# Reading a minibinder interface on a rhodanese-like protein

The binder covers a largely helical surface with flanking loops, where aromatic side chains lie beside charged ones. This surface belongs to the target, isoform 2 of thiosulfate sulfurtransferase/rhodanese-like domain-containing protein 2, possibly a single domain of it.

Target sequence: MDLCLADSSVSAPAPHRQGIHLSPGEFHKEVEKFLSQANQEQSDTILLDCRNFYESKIGRFQGCLAPDIRKFSYFPSYVDKNLELFREKRVLMYCTGGIRCERGSAYLKAKGVCKEVFQLKGGIHKYLEEFPDGFYKGKLFVFDERYALSYNSDVVSGRSAQAQSPN

Starting minibinder, 80 residues: MSLEEKYEKLRKLLKEELGEEVVKEIGEDIVEKLVEKYKKLLEEEKDPDEFGEFHYDIFKIFDKYGLIERFVRLLSAFYQ

Co-folded model of the target and the binder:
Amino acid sequence: MDLCLADSSVSAPAPHRQGIHLSPGEFHKEVEKFLSQANQEQSDTILLDCRNFYESKIGRFQGCLAPDIRKFSYFPSYVDKNLELFREKRVLMYCTGGIRCERGSAYLKAKGVCKEVFQLKGGIHKYLEEFPDGFYKGKLFVFDERYALSYNSDVVSGRSAQAQSPN
Amino acid sequence: MSLEEKYEKLRKLLKEELGEEVVKEIGEDIVEKLVEKYKKLLEEEKDPDEFGEFHYDIFKIFDKYGLIERFVRLLSAFYQ
């Protein structure tokens, strides 16, 4: 289940305002490059988990930065408080299905401090279809009736009885 | 599954996965408050962000007692 930013609008940002979509294969290559570096903390790349903190504790990409946010609407505040972390960085963003990243990448890109902002097309969900033994470790909790599908034995799925919203 | 069956399922799983000692320490009323919060989320058609916050609230209780694997088991059992 993907969430809106703090704005009351649920409309997706225009594509040109978002980070550049990377296919699962392209994202996989970028993460591979990032993980091959001797010192990832001094890398020009940040691998950013845009989900709630509890989701990252269930499973995450190796080497990711996982903000301790209680709900997605606090993502903008996290960015604002940590803006210098992102300065001149290539930021690889991901979420469960790619929808939160549309809004999150647009917000981060609008700050004007990053070298480049990218997002995983289709989220972890789509990535795991192509790379079940790739760089994502642990389980994936999916809470969205439209995307409550399991692609491997480690995926945890959930549905809301009243979830009628598209992502 | 009926809504009442979902509430009872959640209540049962919370008690089962936290365990008797933790439930005794935090109180049965905390378990009931979590079930009531879920009920309100469904009745009020709250957006996905509020469900995420609800899951986070449960996570924090399990995390406090070092029971993250049981938290994951609860989510899997409740939502399957």

All structures and effects here come from computation, not from experiment. Each candidate adds binder mutations to the working design, the best so far, and is compared with it.

## Candidate 1

Quick check on L75I with Q80D: gain, loss, or wash?

Prediction: Loss. On binder helix 5, Ile75 meets target Phe141 as leucine does, while terminal residue 80 trades one faint contact for others. The binder moves, perhaps because isoleucine, branching nearer the backbone, fits differently. The starting sequence remains the working design.

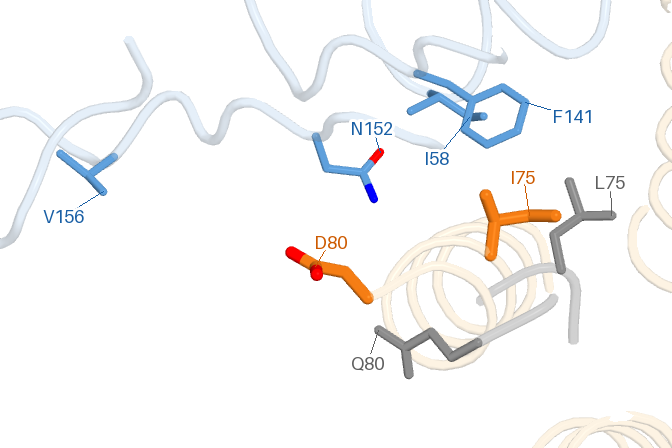
L75I and Q80D near target Phe141 and Asn152, with old side chains gray, new ones orange and target residues blue. Each close-up shows one of several predicted models, with close polar atoms joined by dashes; the text counts only contacts that most of the models share.

## Candidate 2

Could you say whether D49N with G52A is favorable for binding?

Prediction: No, strongly unfavorable. The model cannot place this binder reliably. In binder helix 4, Asp49 normally rests against target Lys71 and hydrogen-bonds to Ser73 and the Phe72–Ser73 backbone, while binder Gly52 skims the surface. Losing the charge or crowding that close approach could be responsible. Neither mutation stays.

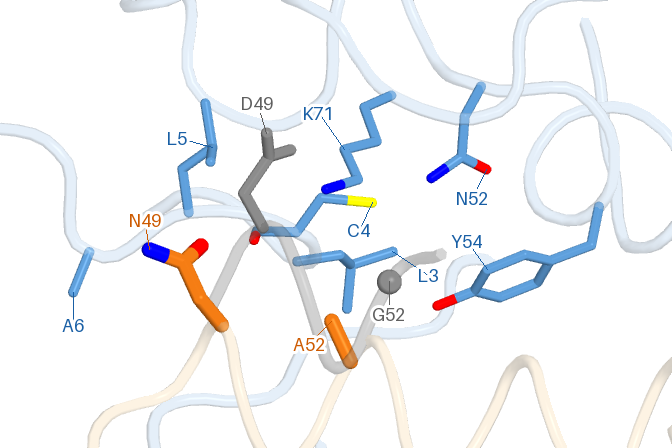
D49N and G52A with target Asn52, Tyr54 and Lys71.

## Candidate 3

In what direction, if any, would L3Y with S76P move binding?

Prediction: It stays about level. Binder position 3, in helix 1, has no lasting contact either way. In helix 5, Pro76 meets target Ser160, where serine grazes Val156. The binder resettles and its Leu75 reaches target Tyr54, without net benefit. The working design stands.

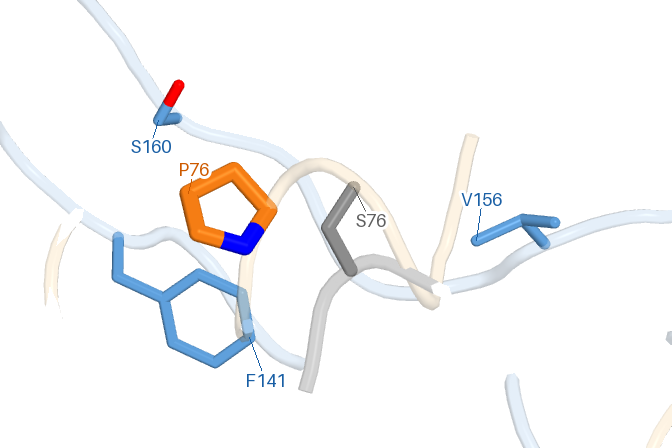
S76P with target Phe141, Val156 and Ser160.

## Candidate 4

Are P48A and Y56W together a gain, a loss, or a wash?

Prediction: Loss. Binder Tyr56, in helix 4, lies against target Tyr54, Ile69 and Arg70 and hydrogen-bonds to Asp68. Tryptophan, bulkier and lacking the hydroxyl, keeps only Tyr54 and Arg70. The binder shifts, breaking its Asp57 salt bridge to target Arg70, and its Ala48 adds only faint contacts. Both mutations are dropped.

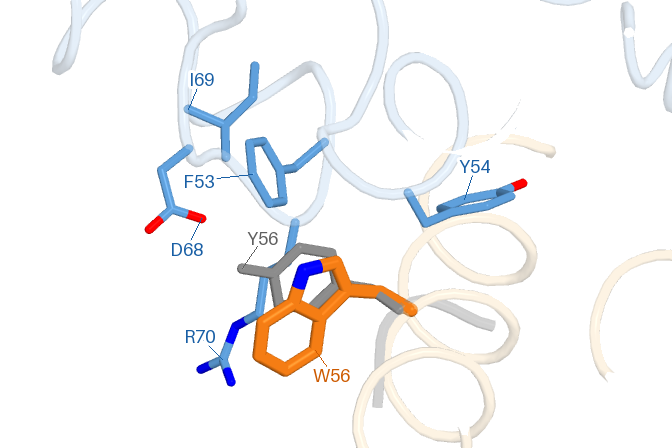
Y56W with target Tyr54, Asp68, Ile69 and Arg70.

## Candidate 5

Would P48L with Y56Q be favorable for binding?

Prediction: Neutral. Binder Gln56 gives up target Asp68 and Ile69 but hydrogen-bonds to the Tyr54 backbone. Binder Leu48, unlike proline, reaches target Leu5 and the Phe143–Glu145 stretch. These additions may offset the losses, so glutamine alone is not necessarily harmless. The working design is unchanged.

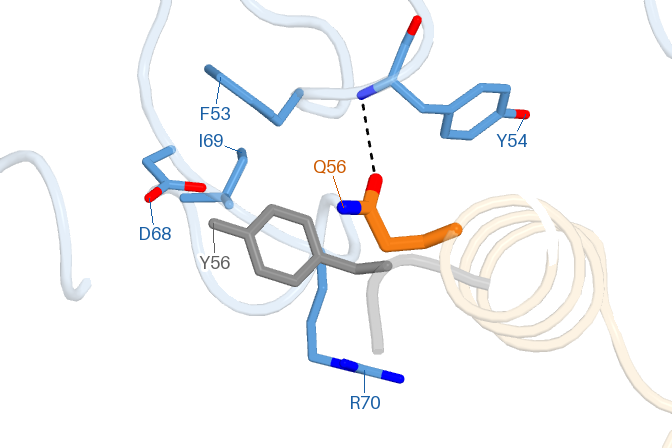
Y56Q with target Tyr54, Asp68, Ile69 and Arg70.

## Candidate 6

Which way, if any, would E45V with L75M move binding?

Prediction: Downward. Binder Val45, in a loop, only brushes target Leu149, and Met75 retains leucine's contact with target Phe141. However, the binder repositions and its His55 loses Phe141. Flexible methionine may support this aromatic patch less well. Neither mutation is kept.

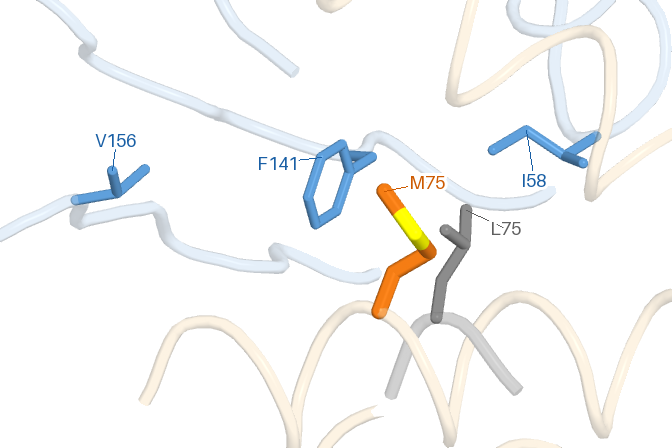
L75M with target Ile58, Phe141 and Val156.

## Candidate 7

Quick check on P48A with L74F: gain, loss, or wash?

Prediction: Gain. Early in binder helix 4, Ala48 meets target Glu145, which proline does not hold. Binder Phe51 joins it there, while binder Leu42 and Glu45 reach target Ala148 and Leu149, respectively. Binder position 74 stays off the interface, so any contribution is probably indirect. Both mutations enter the working design.

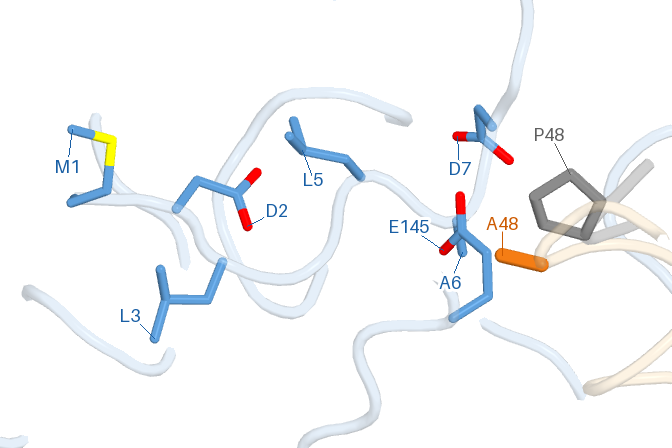
P48A with target Leu3, Leu5 and Glu145.

## Candidate 8

Could you say whether L3Y with I68F is favorable?

Prediction: Yes, favorable. In binder helix 5, Phe68 reaches target Lys57 and Ile58, where isoleucine has no lasting contact. Its ring plausibly suits their hydrocarbon portions. As the binder adjusts, its Asp63 forms a salt bridge with target Lys57, though its Phe71 leaves Ile58. Binder Tyr3 makes no stable contact. Both mutations carry forward.

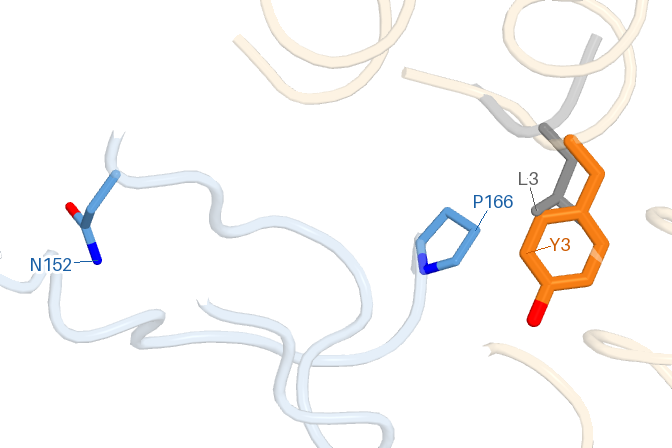
L3Y with target Asn152 and Pro166.

## Candidate 9

In what direction, if any, would S76P with F78L move binding?

Prediction: Upward. In binder helix 5, Pro76 just grazes target Phe141 and position 78 remains out of contact. Elsewhere, binder Lys6 hydrogen-bonds to the backbone of target Ala148 and Ser150, and binder Leu75 gains target Tyr54, though Ala48 leaves target Glu145. Subtle reshaping may explain this better than direct contact. Both mutations join the working design.

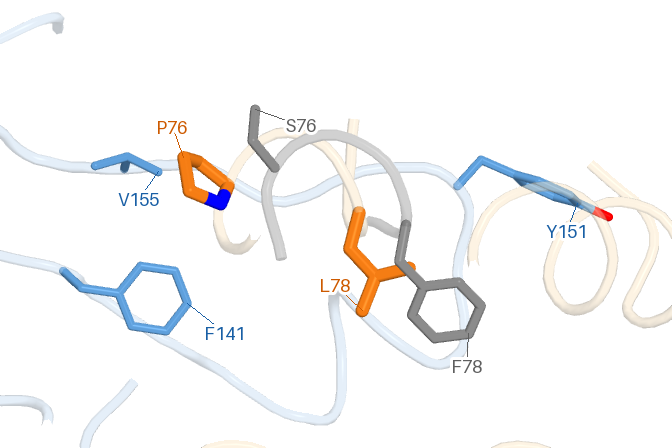
S76P and F78L with target Phe141, Tyr151 and Val155.

## Candidate 10

Y3F with A48M: gain, loss, or wash?

Prediction: Wash. Binder position 3 skims target Leu149 with either ring. Binder Met48 exchanges alanine's contact with target Leu3 for Phe143, Asp144 and Glu145. Covering this partly acidic edge with a greasy side chain apparently earns little. The working design keeps Tyr3 and Ala48.

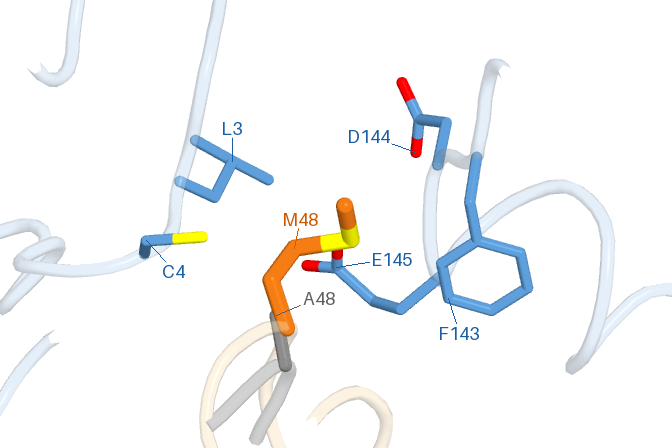
A48M with target Leu3, Phe143, Asp144 and Glu145.

## Candidate 11

Would Y56F with F71V be a favorable change?

Prediction: No, strongly unfavorable. Without a hydroxyl, binder Phe56 cannot hydrogen-bond to target Asp68, and it also leaves Ile69. Small binder Val71 loses phenylalanine's contact with target Tyr54. The binder shifts and its Lys6 hydrogen bonds disappear, with new contacts elsewhere failing to compensate. Either mutation could be responsible, and neither stays.

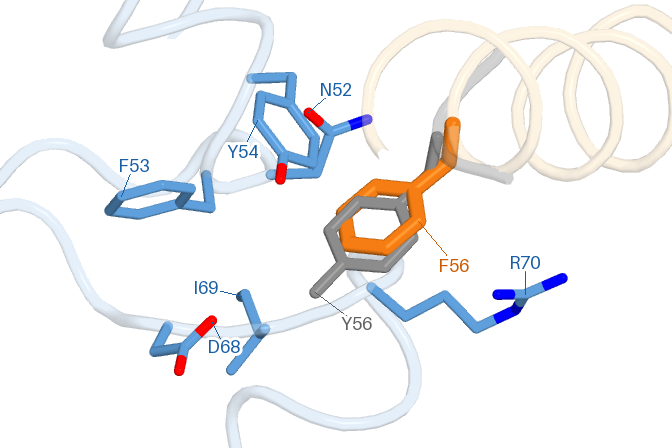
Y56F with target Tyr54, Asp68, Ile69 and Arg70.

## Candidate 12

Where would D49E with F68W take binding?

Prediction: Sharply downward. Binder Glu49 preserves aspartate's contacts with target Lys71, Phe72 and Ser73. Binder Trp68 keeps target Lys57 but loses Ile58, and binder Asp63 loses its salt bridge. The larger ring may fit poorly, although these changes hardly explain so large a drop. The working design stands.

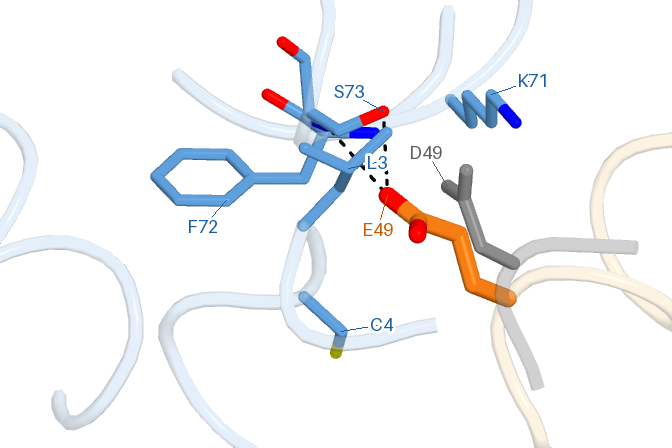
D49E with target Lys71, Phe72 and Ser73.

## Candidate 13

Quick check on Y3F with E53W: gain, loss, or wash?

Prediction: A large loss. In binder helix 4, Glu53 forms salt bridges with target Arg70 and Lys71. Tryptophan touches both but cannot pair with their charges, and binder Asp57 loses its Arg70 bridge too. Since Y3F is tolerated in candidate 10, E53W is the likelier cause. Both are discarded.

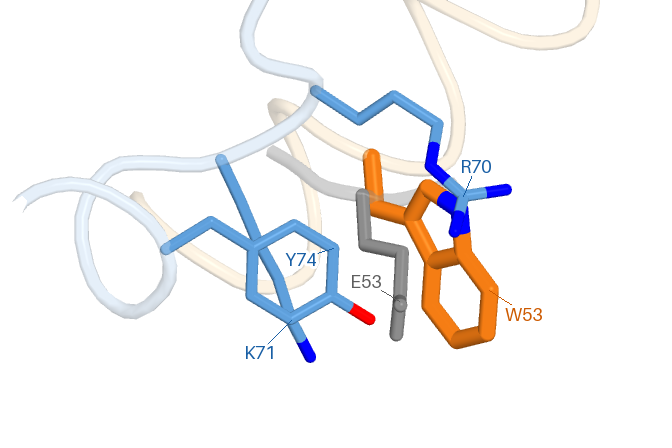
E53W with target Arg70, Lys71 and Tyr74.

## Candidate 14

Could you say whether D47E with D49R is favorable?

Prediction: No, strongly unfavorable. Binder Arg49 abandons aspartate's hold on target Lys71, Phe72 and Ser73 and merely brushes Ser9. A long positive side chain is probably unwelcome beside Lys71. In the binder's loop, Glu47 loses a faint contact with target Glu145, and the whole binder moves. Neither mutation carries forward.

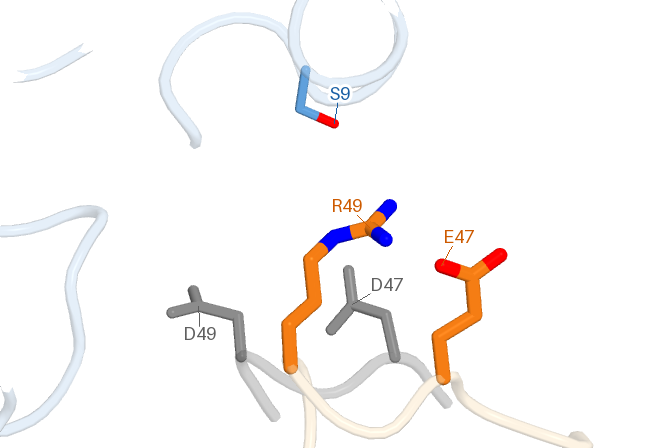
D49R and D47E near target Ser9, with the old binder overlaid on the new pose.

## Candidate 15

In what direction, if any, would L42A with L75F move binding?

Prediction: Sharply downward. Binder Leu75 spans target Tyr54 and Phe141, whereas phenylalanine keeps only Phe141, perhaps because a rigid ring fits badly between them. In binder helix 3, Ala42 sacrifices little target contact but might loosen the binder's own packing. The working design keeps both leucines.

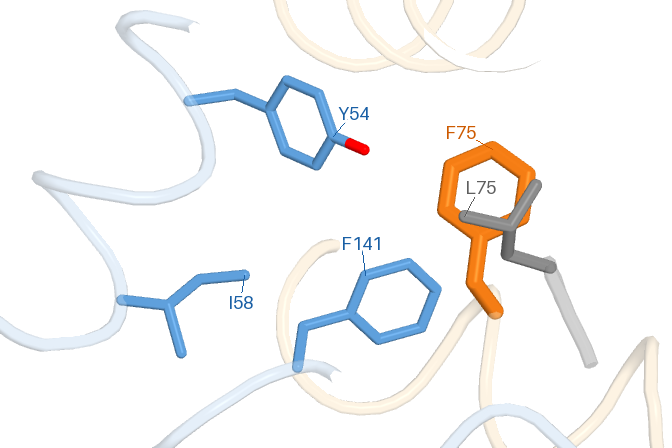
L75F with target Tyr54, Ile58 and Phe141.

## Candidate 16

F51E with Y56F: gain, loss, or wash?

Prediction: A large loss. No dependable binding arrangement emerges. Binder Phe51 normally covers target Phe143, Glu145 and Ala148, so glutamate would bring a negative charge beside both a hydrophobic ring and another acid. Binder position 56 also loses the hydroxyl that bonds to target Asp68. Neither mutation is kept.

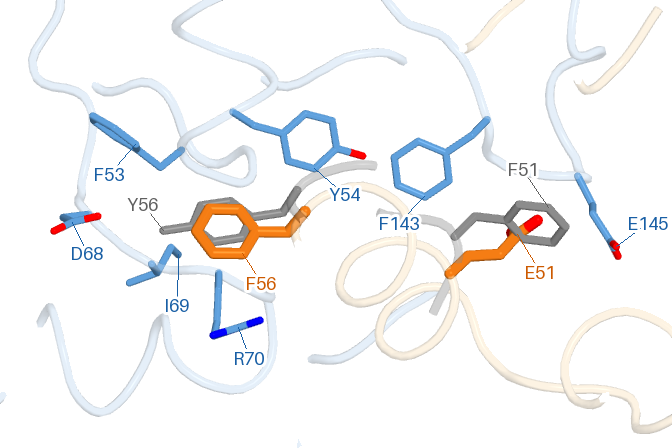
Y56F and F51E with target Tyr54, Asp68, Phe143 and Glu145.

## Candidate 17

Would E53D with H55L be favorable for binding?

Prediction: No, strongly unfavorable. Shorter binder Asp53 keeps the salt bridge to target Arg70 but loses the one to Lys71. Binder Leu55 cannot make histidine's hydrogen bond to target Tyr54 and also leaves Phe141. The binder shifts, suggesting that reach or polarity matters here. Both mutations are dropped.

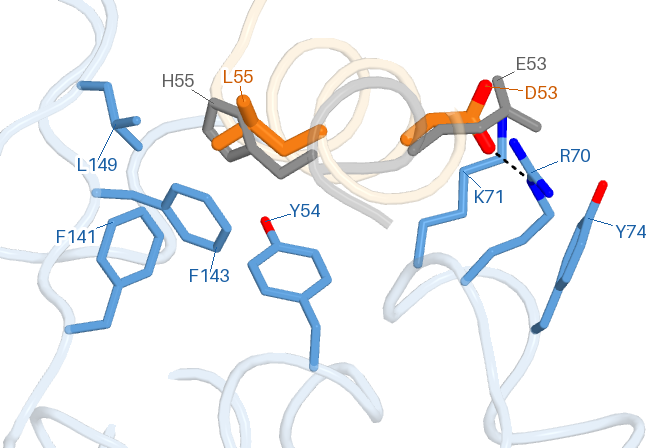
H55L and E53D with target Tyr54, Arg70, Lys71 and Phe141.

## What this target wants from a binder

Candidate 9 is the best overall, carrying L3Y, P48A, I68F, L74F, S76P and F78L. Its modelled interface is confident, and it is predicted to bind far better than the starting design.

Final sequence: MSYEEKYEKLRKLLKEELGEEVVKEIGEDIVEKLVEKYKKLLEEEKDADEFGEFHYDIFKIFDKYGLFERFVRFLPALYQ

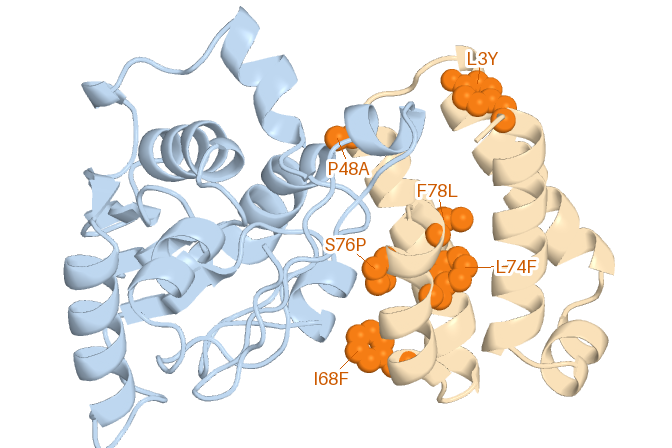
The final complex, with the target pale blue, the binder pale orange and side chains that differ from the start as orange spheres.

Because mutations come in pairs, individual preferences are inferences. The predictions favor an acidic face on binder helix 4: Asp49 at target Lys71–Ser73, Glu53 bridging Arg70 and Lys71, Asp57 at Arg70, and Asp63 at Lys57. Binder His55 and Tyr56 combine ring contacts with hydrogen bonds to target Tyr54 and Asp68, respectively.

Around target Tyr54, Phe141 and Phe143, they favor binder rings at 51, 59, 71 and 79, with leucine at 75. Binder Phe68 extends this coverage to target Lys57 and Ile58, while binder Lys6 bonds to the backbone of target Ala148 and Ser150.

Binder positions 3 and 48 appear more tolerant. The predictions argue against removing or reversing the charges at 49 and 53, changing those acids' lengths, charging 51, stripping the hydrogen-bonding groups from 55 or 56, enlarging 68, shrinking 71, or replacing Leu75.